Target: ankyrin repeat family protein from Amygdaloideae (the sequence may be one domain of it): MATDLEDEHIVEELVQLMSEEDLELKDNEGWTALALAAQRGNIKMVECMVRKSKKILSIPTEEENMTPILHASINEHWDVVDYLYSVTPLQDLMPEKGPYGATLLRNFIIGMKFGSLPSKI
Binder: the starting nanobody, a single-domain antibody, numbered sequentially along the chain shown rather than by an antibody scheme: QVQLVESGGGLVQAGGSLRLSCGASGTTRGIYGMGWYRQASGKQRELVASINSFGIIKYADSVKGRFTISRDNAKNTVYLQMNSLKPEDTAVYYCKANQVIRDIRFKYWGQGTQVTVSS

This is the structural model for those sequences.
Amino acid sequence: MATDLEDEHIVEELVQLMSEEDLELKDNEGWTALALAAQRGNIKMVECMVRKSKKILSIPTEEENMTPILHASINEHWDVVDYLYSVTPLQDLMPEKGPYGATLLRNFIIGMKFGSLPSKI
Amino acid sequence: QVQLVESGGGLVQAGGSLRLSCGASGTTRGIYGMGWYRQASGKQRELVASINSFGIIKYADSVKGRFTISRDNAKNTVYLQMNSLKPEDTAVYYCKANQVIRDIRFKYWGQGTQVTVSS
């Protein structure tokens, strides 16, 4: 209980040190801070970053070409997926899929949550 | 724990075509992306094309409209169809796979296959 509150405060302080420009930058592997937090399932960092910038929701990782919610989905971090889905405009979930991206992601999430995901795409 | 084996490289005249194949074997669970990189002599390795678990594809600008990446999920195999080849496409082509297991990312590279495009 008290440890969770201290962790949340520490996470908020760390994110407060980052500018909006810092949040948009990609590291040498092409990952934004939000994509890394989403891949790791760090819901507190995800929420803090998104409160500071909405633009980062749609920045995909360079090599994988996957937005943060897709990284959370692949890694089955369902709390992060639910949060990001609630705050990401539908057209930004999979920008290259346009209006159909939300449906594709929803079907993928259903398949992952309620059945074995095939090793194939 | 993933092995990548490329094939399909060779010598071809400008304007010709080649099809590269990359098969993944071993512990392939958790592979969420595969792609092709190339490295010309004296230059840095660059992305050519990638495909992920959601079917999202990315191409380098220099190959758009000429190259097509595809994946056979049943065989854990990715392909690169290379059409309208130019001497500038001459390079060693490497297959790459990205894997995640328990939130740890792993990257695997194939040995590379030479593509030479003569003028």
């Amino acid at each position: 209980m008290a440890t969770d509150l201290e962790d949340e405060h520490i996470v908020e302080e760390l994110v407060q040190l980052m500018s909006e420009e810092d949040l948009e930058l990609k590291d040498n592997e092409g990952w934004t801070a939000l994509a890394l937090a989403a891949q790791r399932g760090n819901i507190k960092m995800v929420e803090c970053m998104v409160r500071k910038s909405k633009k980062i929701l749609s920045i995909p990782t360079e090599e994988e070409n996957m937005t943060p919610i897709l990284h959370a989905s692949i890694n089955e971090h369902w709390d992060v997926v639910d949060y990001l889905y609630s705050v990401t405009p539908l057209q930004d979930l999979m920008p290259e899929k346009g209006p159909y991206g939300a449906t594709l992601l929803r079907n993928f999430i259903i398949g992952m949550k309620f059945g074995s995901l095939p090793s194939k795409i | 724990q993933v092995q990548l084996v490329e094939s399909g490289g060779g010598l071809v005249q400008a304007g010709g075509s080649l099809r590269l194949s990359c098969g993944a074997s071993g512990t392939t669970r958790g592979i969420y992306g595969m792609g092709w990189y190339r490295q010309a002599s004296g230059k840095q390795r660059e992305l050519v094309a990638s495909i992920n678990s959601f079917g999202i594809i990315k191409y380098a600008d220099s190959v758009k409209g000429r190259f097509t990446i595809s994946r056979d999920n049943a065989k854990n195999t990715v392909y690169l169809q290379m059409n309208s080849l130019k001497p500038e496409d001459t390079a060693v082509y490497y297959c790459k796979a990205n894997q995640v297991i328990r939130d740890i990312r792993f990257k695997y590279w194939g040995q590379g296959t030479q593509v030479t495009v003569s003028s």

Every judgement of binding below was computed from predicted structures; neither the structures nor the outcomes were measured in a laboratory.

### p.Arg105Lys

Arg105 sat in CDR3 of the binder, the third of the nanobody's variable loops. Its positive charge formed a salt bridge with the target's Glu29, and its long side chain lay against the target's Trp31 and Gln39. The replacement, lysine, kept the charge but had a slimmer end group.

The p.Arg105Lys variant was predicted to be a much weaker binder than the working design, which stayed as it was. The model gave no reliable placement for Lys105, so its contacts could not be read. A likely reason is that charge alone was not enough here: arginine's broad, flat end group can pair with an acid and also cover an aromatic neighbor, which lysine does less well.

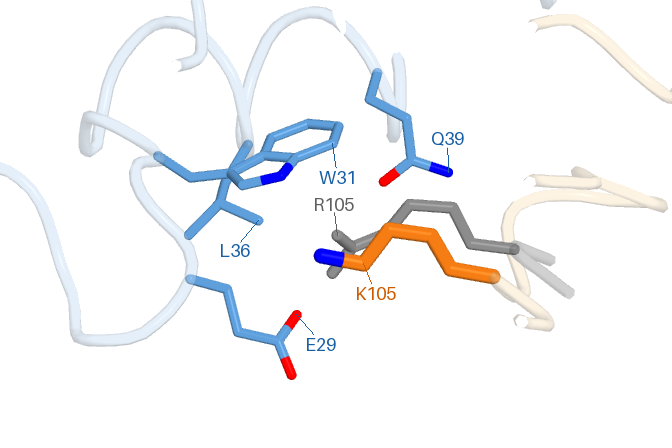
Close-up of p.Arg105Lys, with the old side chain in gray, the new one in orange and the target's Glu29, Trp31, Leu36 and Gln39 in blue. The close-ups each come from a single predicted structure, whose polar contacts are dashed; the text counts only contacts that most of the models share.

### p.Asn52Ile

Asn52 belonged to CDR2, the second variable loop. Its side chain hydrogen-bonded to the backbone of the target's Glu64 and rested against the target's Met66. Isoleucine is of similar size but wholly nonpolar.

With p.Asn52Ile, the binder was expected to hold the target far more loosely, and the replacement was not kept. No dependable position emerged for Ile52. The probable cost was the hydrogen bond to Glu64, which an isoleucine side chain cannot make; affinity for Met66 alone would not replace it.

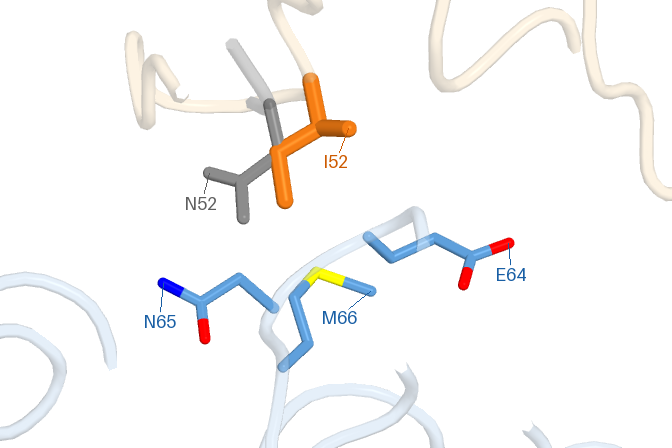
Close-up of p.Asn52Ile beside the target's Glu64, Asn65 and Met66.

### p.Gly55Leu

Gly55, also in CDR2, had no side chain to offer and only grazed the target's Lys97, a loop residue. Leucine introduced a sizeable nonpolar group.

Recognition of the target was predicted to continue essentially unaltered, so the working design did not change. The backbone of Leu55 now hydrogen-bonded to Lys97, while the neighboring Phe54 exchanged contact with the target's Met94 for contact with its Met112. The new backbone bond brought no predicted gain, perhaps because a nonpolar side chain has little to offer a charged lysine.

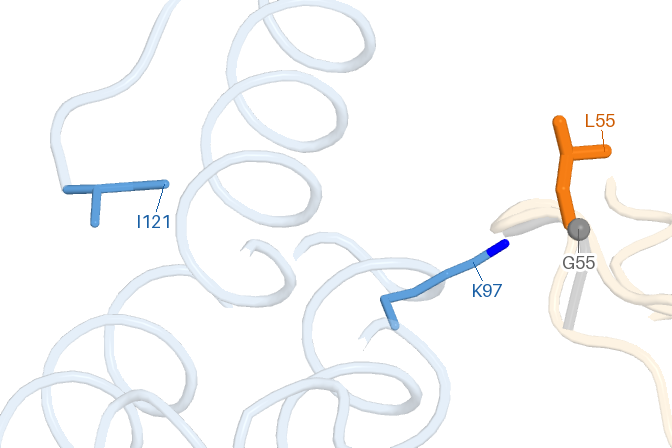
Close-up of p.Gly55Leu near the target's Lys97 and Ile121.

### p.Ser50Arg

Ser50 was a small CDR2 residue whose side chain hydrogen-bonded to the backbone of the target's Glu63. That glutamate lies in an acidic loop, Glu62 to Glu64. Arginine brought a positive charge, but also much more bulk.

The binder with p.Ser50Arg was predicted to underperform the working design by a wide margin, and Ser50 was retained. The model did not settle on a trustworthy arrangement for Arg50. Its charge should have suited the acidic loop, so size is the likelier obstacle: a long side chain may not fit where a serine had been.

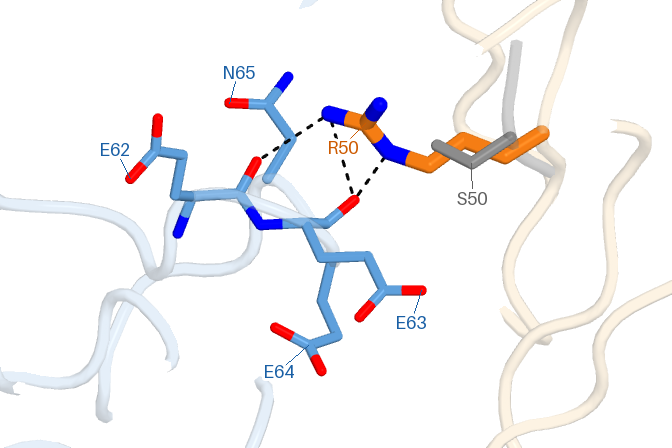
Close-up of p.Ser50Arg facing the target's Glu62, Glu63, Glu64 and Asn65.

### p.Ser50Asp

The same binder position was then given an aspartate. Ser50 still made its side-chain hydrogen bond to the backbone of the target's Glu63. Aspartate is much closer to serine in size than arginine is, but it is negatively charged.

Binding with this replacement was likely, by prediction, to be far poorer, and the working design again kept its serine. Asp50 had no confidently modelled contacts. Repulsion between its negative charge and the target's cluster of glutamates is a plausible explanation.

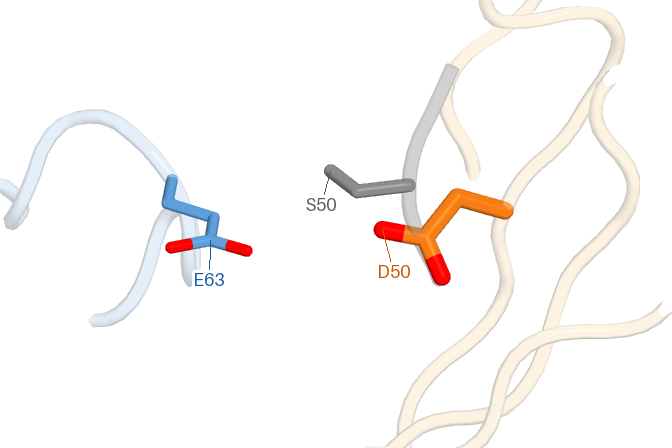
Close-up of p.Ser50Asp and the target's Glu63.

### p.Gly55Asp

This variant returned to CDR2 position 55, where the binder's glycine only brushed the target's Lys97. Aspartate offered a short side chain with a negative charge.

The p.Gly55Asp variant was predicted to be a stronger binder than the working design, and Asp55 was carried forward. Its backbone hydrogen-bonded to Lys97, just as that of Leu55 had. Since the leucine variant made the same bond without a predicted benefit, the difference probably lay in the side chain, whose negative charge suits a nearby lysine.

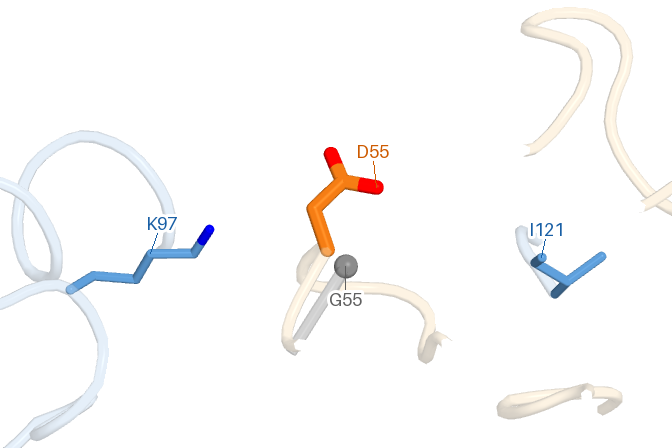
Close-up of p.Gly55Asp near the target's Lys97 and Ile121.

### p.Lys96Asn and p.Lys107Tyr

Two CDR3 lysines were replaced together. In the working design, Lys96 and Lys107 each formed a salt bridge with the target's Glu63. Asparagine and tyrosine are both polar but uncharged.

This pair was expected to bind the target much more loosely, and both lysines stayed. Neither new residue was placed with confidence. The loss of two positive charges facing an acidic loop fits the result, although the variant cannot show which lysine mattered more.

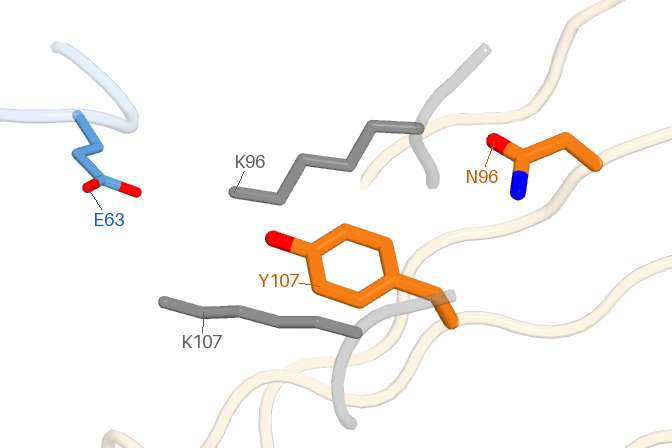
Close-up of p.Lys96Asn and p.Lys107Tyr around the target's Glu63.

### p.Asn98Asp

Asn98, in CDR3, hydrogen-bonded to the target's Glu63. Aspartate has nearly the same shape, but carries a negative charge in place of a neutral amide.

Recognition of the target was predicted to deteriorate severely, so Asn98 remained. The model offered no firm contacts for Asp98. With size almost unchanged, the likely fault was charge: an acid had been set against an acid.

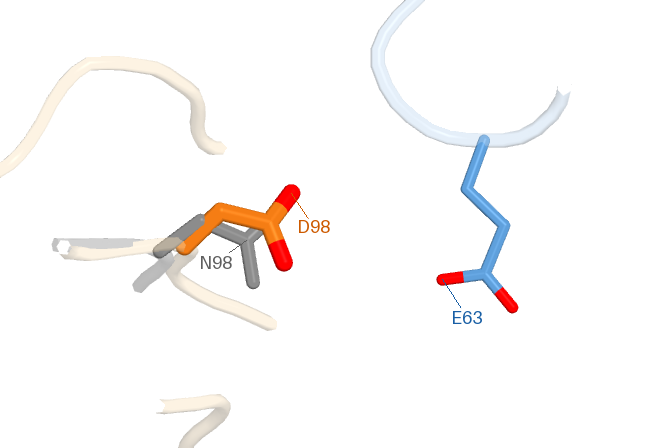
Close-up of p.Asn98Asp and the target's Glu63.

### p.Phe54Val

Phe54 was the large aromatic residue of CDR2. It lay among the target's Leu70, Ile74, Met94, Leu105 and Phe108, a mostly helical and strongly nonpolar surface. Valine is also nonpolar, but much smaller and not aromatic.

The binder with p.Phe54Val was predicted to fall far short of the working design, which kept its phenylalanine. No reliable pose was available for Val54. The chemistry suggests that it was too small to cover the nonpolar surface that the aromatic ring had filled.

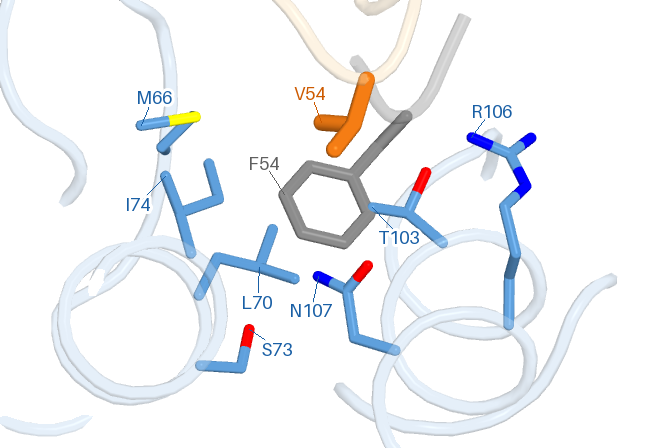
Close-up of p.Phe54Val among the target's Met66, Leu70, Ser73, Ile74, Thr103, Arg106 and Asn107.

### p.Gly30Leu and p.Ile31Ser

These neighbors sat in CDR1, the first variable loop. Gly30 had no steady contact with the target, whereas Ile31 rested on Ile121, the last target residue shown. The replacements placed a nonpolar side chain at 30 and a small polar one at 31.

If both were made, binding was likely to be far poorer, according to the prediction, and neither was kept. The whole binder shifted in the model. Leu30 still found no steady partner, and Ser31 moved to the target's Ile74. Tyr32 gave up its hydrogen bond to Glu64 for contacts with the target's His71 and Asn75, and Asn52 lost both its bond to the Glu64 backbone and its contact with Met66. Losing these Glu64 contacts probably contributed, but the two replacements cannot be separated.

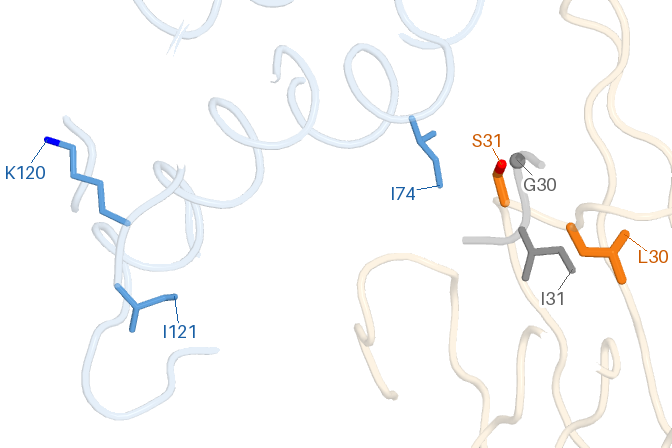
Close-up of p.Gly30Leu and p.Ile31Ser near the target's Ile74, Lys120 and Ile121.

### p.Ile31Val

Ile31 was next replaced alone. It still lay against the target's Ile121, and valine shortened it slightly while keeping it nonpolar.

The p.Ile31Val variant was predicted to be about equal to the working design in binding, and isoleucine was retained. Val31 no longer held a steady contact with the target. The contact with Ile121 therefore seems to have contributed little by itself.

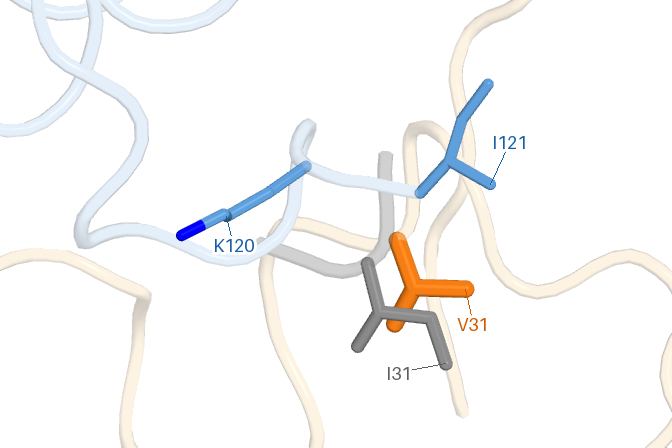
Close-up of p.Ile31Val beside the target's Lys120 and Ile121.

### p.Asp103Arg

Asp103, in CDR3, made a backbone hydrogen bond to the target's Gln39, touched its Arg40 and hydrogen-bonded to its His77. Arginine reversed the charge and lengthened the side chain.

With p.Asp103Arg, the binder was expected to hold the target about as well as before, so Asp103 stayed. The backbone bond to Gln39 survived. Arg103 also hydrogen-bonded to the backbone of Arg40 and lay against both Arg40 and His77, but the hydrogen bond to His77 was gone. Gains and losses may simply have balanced.

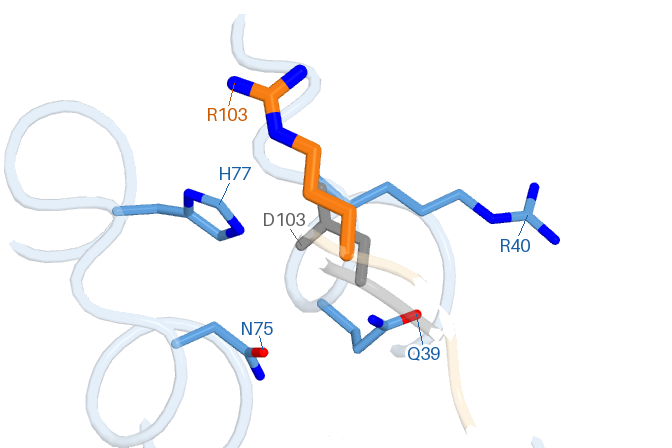
Close-up of p.Asp103Arg with the target's Gln39, Arg40, Asn75 and His77.

### p.Asp103Ser

The same aspartate, with the same three partners on the target, was then replaced by serine, which is smaller and uncharged but still able to hydrogen-bond.

Recognition of the target was predicted to improve, and Ser103 joined Asp55 in the working design. Ser103 kept the backbone bond to Gln39 and the hydrogen bond to His77, and its side chain added a bond to the backbone of Gln39. Contact with Arg40 was lost, as was the hydrogen bond between the binder's Tyr32 and the target's Glu64. A small polar side chain probably suited this spot because it could serve both Gln39 and His77.

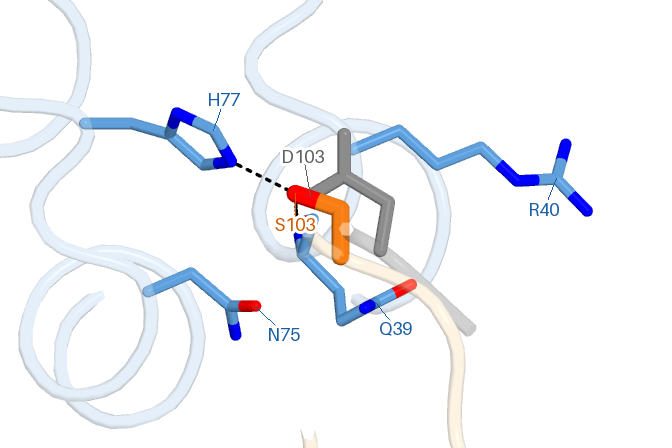
Close-up of p.Asp103Ser with the target's Gln39, Arg40, Asn75 and His77.

### p.Gly33Phe and p.Asn98Lys

One replacement fell in CDR1 and the other in CDR3. Gly33 only skimmed the target's Ile121, while Asn98 hydrogen-bonded to its Glu63. Phenylalanine added a large aromatic ring, and lysine a positive charge.

The binder with both replacements was predicted to outbind the working design, and both were carried forward. Phe33 lay against the target's Glu63 and Glu64; Lys98 formed salt bridges with the same two glutamates. The new charge pairing is an obvious candidate for the gain, but the replacements were made together, so the share owed to each is unknown.

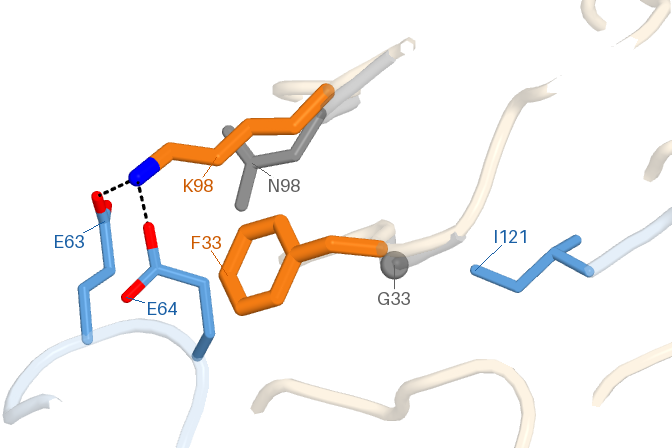
Close-up of p.Gly33Phe and p.Asn98Lys near the target's Glu63, Glu64 and Ile121.

### p.Gly30Tyr and p.Arg105Met

Gly30, in CDR1, lightly touched the target's Ser119. Arg105, in CDR3, paired with Glu29 and covered Trp31 and Gln39, though its charge also lay close to that of the target's Arg40. Tyrosine added an aromatic ring at 30; methionine kept length at 105 but removed the charge.

Binding was likely, by prediction, to be poorer, and neither replacement was kept. Tyr30 made only slight contact with the target's Glu76. Met105 still covered Trp31 and Gln39, but had no salt bridge to Glu29, and the binder's Val100 lost contact with the target's Asn75. The missing salt bridge is a reasonable suspect, though Tyr30 may have played a part.

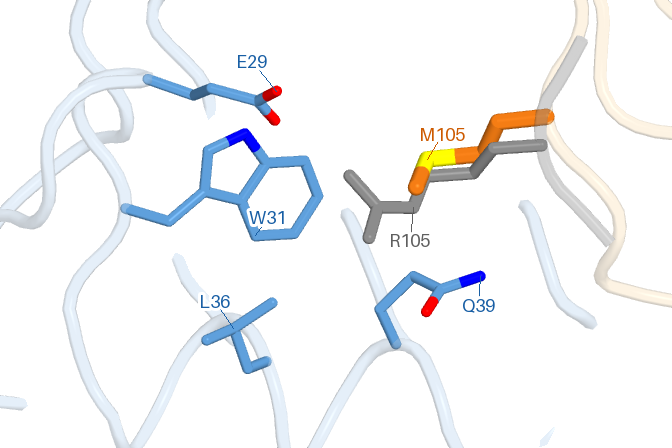
Close-up of p.Arg105Met with the target's Glu29, Trp31, Leu36 and Gln39.

### p.Thr28Leu and p.Phe54Trp

Thr28, in CDR1, had no steady contact with the target. Phe54, in CDR2, filled the nonpolar surface formed by the target's Met66, Leu70, Ile74, Met94 and Phe108. Leucine made position 28 nonpolar, and tryptophan put a larger aromatic group at 54.

The double variant was predicted to be a much weaker binder than the working design, which kept Thr28 and Phe54. The binder shifted in the model. Leu28 remained without a steady partner, while Trp54 kept Met66, Leu70 and Phe108, gained Ser73, and lost Ile74 and Met94. Asp55 lost its backbone bond to Lys97, and Ile56 its contact with the target's Glu96. Tryptophan may have been too large for the space, but the paired change leaves some doubt.

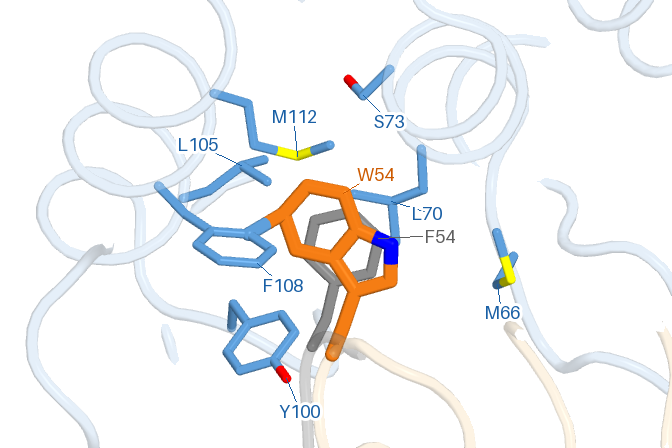
Close-up of p.Phe54Trp among the target's Met66, Leu70, Ser73, Tyr100, Leu105, Phe108 and Met112.

### p.Ser53Ala

Ser53, in CDR2, made only glancing contact with the target's Phe108, Lys120 and Ile121. Alanine removed its hydroxyl group and changed little else.

With p.Ser53Ala, the binder was predicted to hold the target just like the working design, so serine stayed. Ala53 made similarly light contact with Ile74 and Phe108. The hydroxyl had no hydrogen bond to the target to lose, which fits the unchanged prediction.

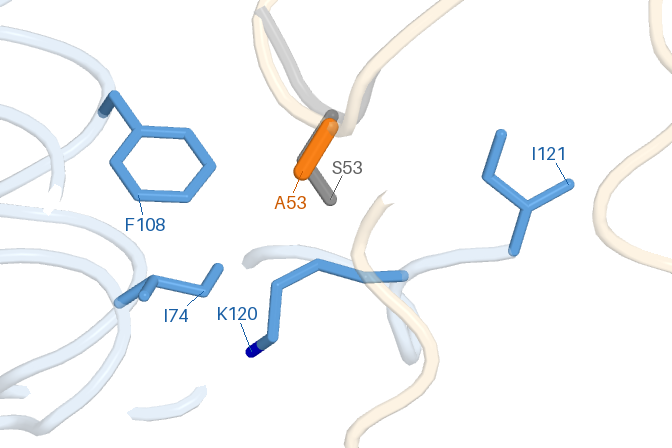
Close-up of p.Ser53Ala near the target's Ile74, Phe108, Lys120 and Ile121.

### The final design

The best design overall carried p.Gly33Phe, p.Gly55Asp, p.Asn98Lys and p.Asp103Ser, and was predicted to bind far more strongly than the starting nanobody.

Final binder sequence: QVQLVESGGGLVQAGGSLRLSCGASGTTRGIYFMGWYRQASGKQRELVASINSFDIIKYADSVKGRFTISRDNAKNTVYLQMNSLKPEDTAVYYCKAKQVIRSIRFKYWGQGTQVTVSS

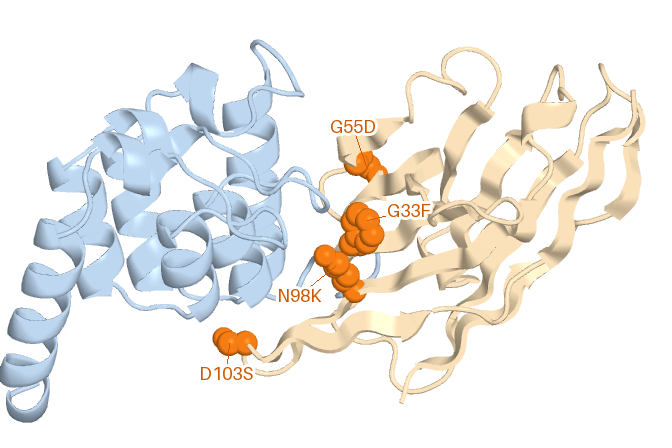
The whole final complex, with the target in pale blue, the binder in pale orange and the side chains that differ from the start as orange spheres.

### What this target wants from a binder

The predictions favor positive charge opposite the target's acidic loop, Glu62 to Glu64. Lys96 and Lys98 both pair with it in the final design. An acid at position 98 was strongly disfavored, and lysine there came with a predicted gain, shared with Phe33. Positive charge is not welcome everywhere, however: position 50 appears to need a small polar residue, since arginine and aspartate both fared badly.

Position 54 favors phenylalanine against the nonpolar surface around Leu70, Ile74 and Phe108. Valine was probably too small; tryptophan may be too large, though it was tested only alongside another change. Nearby, Asn52 should keep a side chain able to hydrogen-bond to the backbone of Glu64.

At position 105, arginine is favored because it combines a charge for Glu29 with cover for Trp31. Lysine did much worse, and methionine was part of a weaker pair. Position 55 favors a negative charge near Lys97, and position 103 a small polar side chain for Gln39 and His77.

Positions 31 and 53 tolerated conservative replacements, so they offer less leverage. Above all, the predictions advise against placing acids beside the glutamate loop, removing its lysine partners, or trading the fitted aromatic at position 54 for a different size.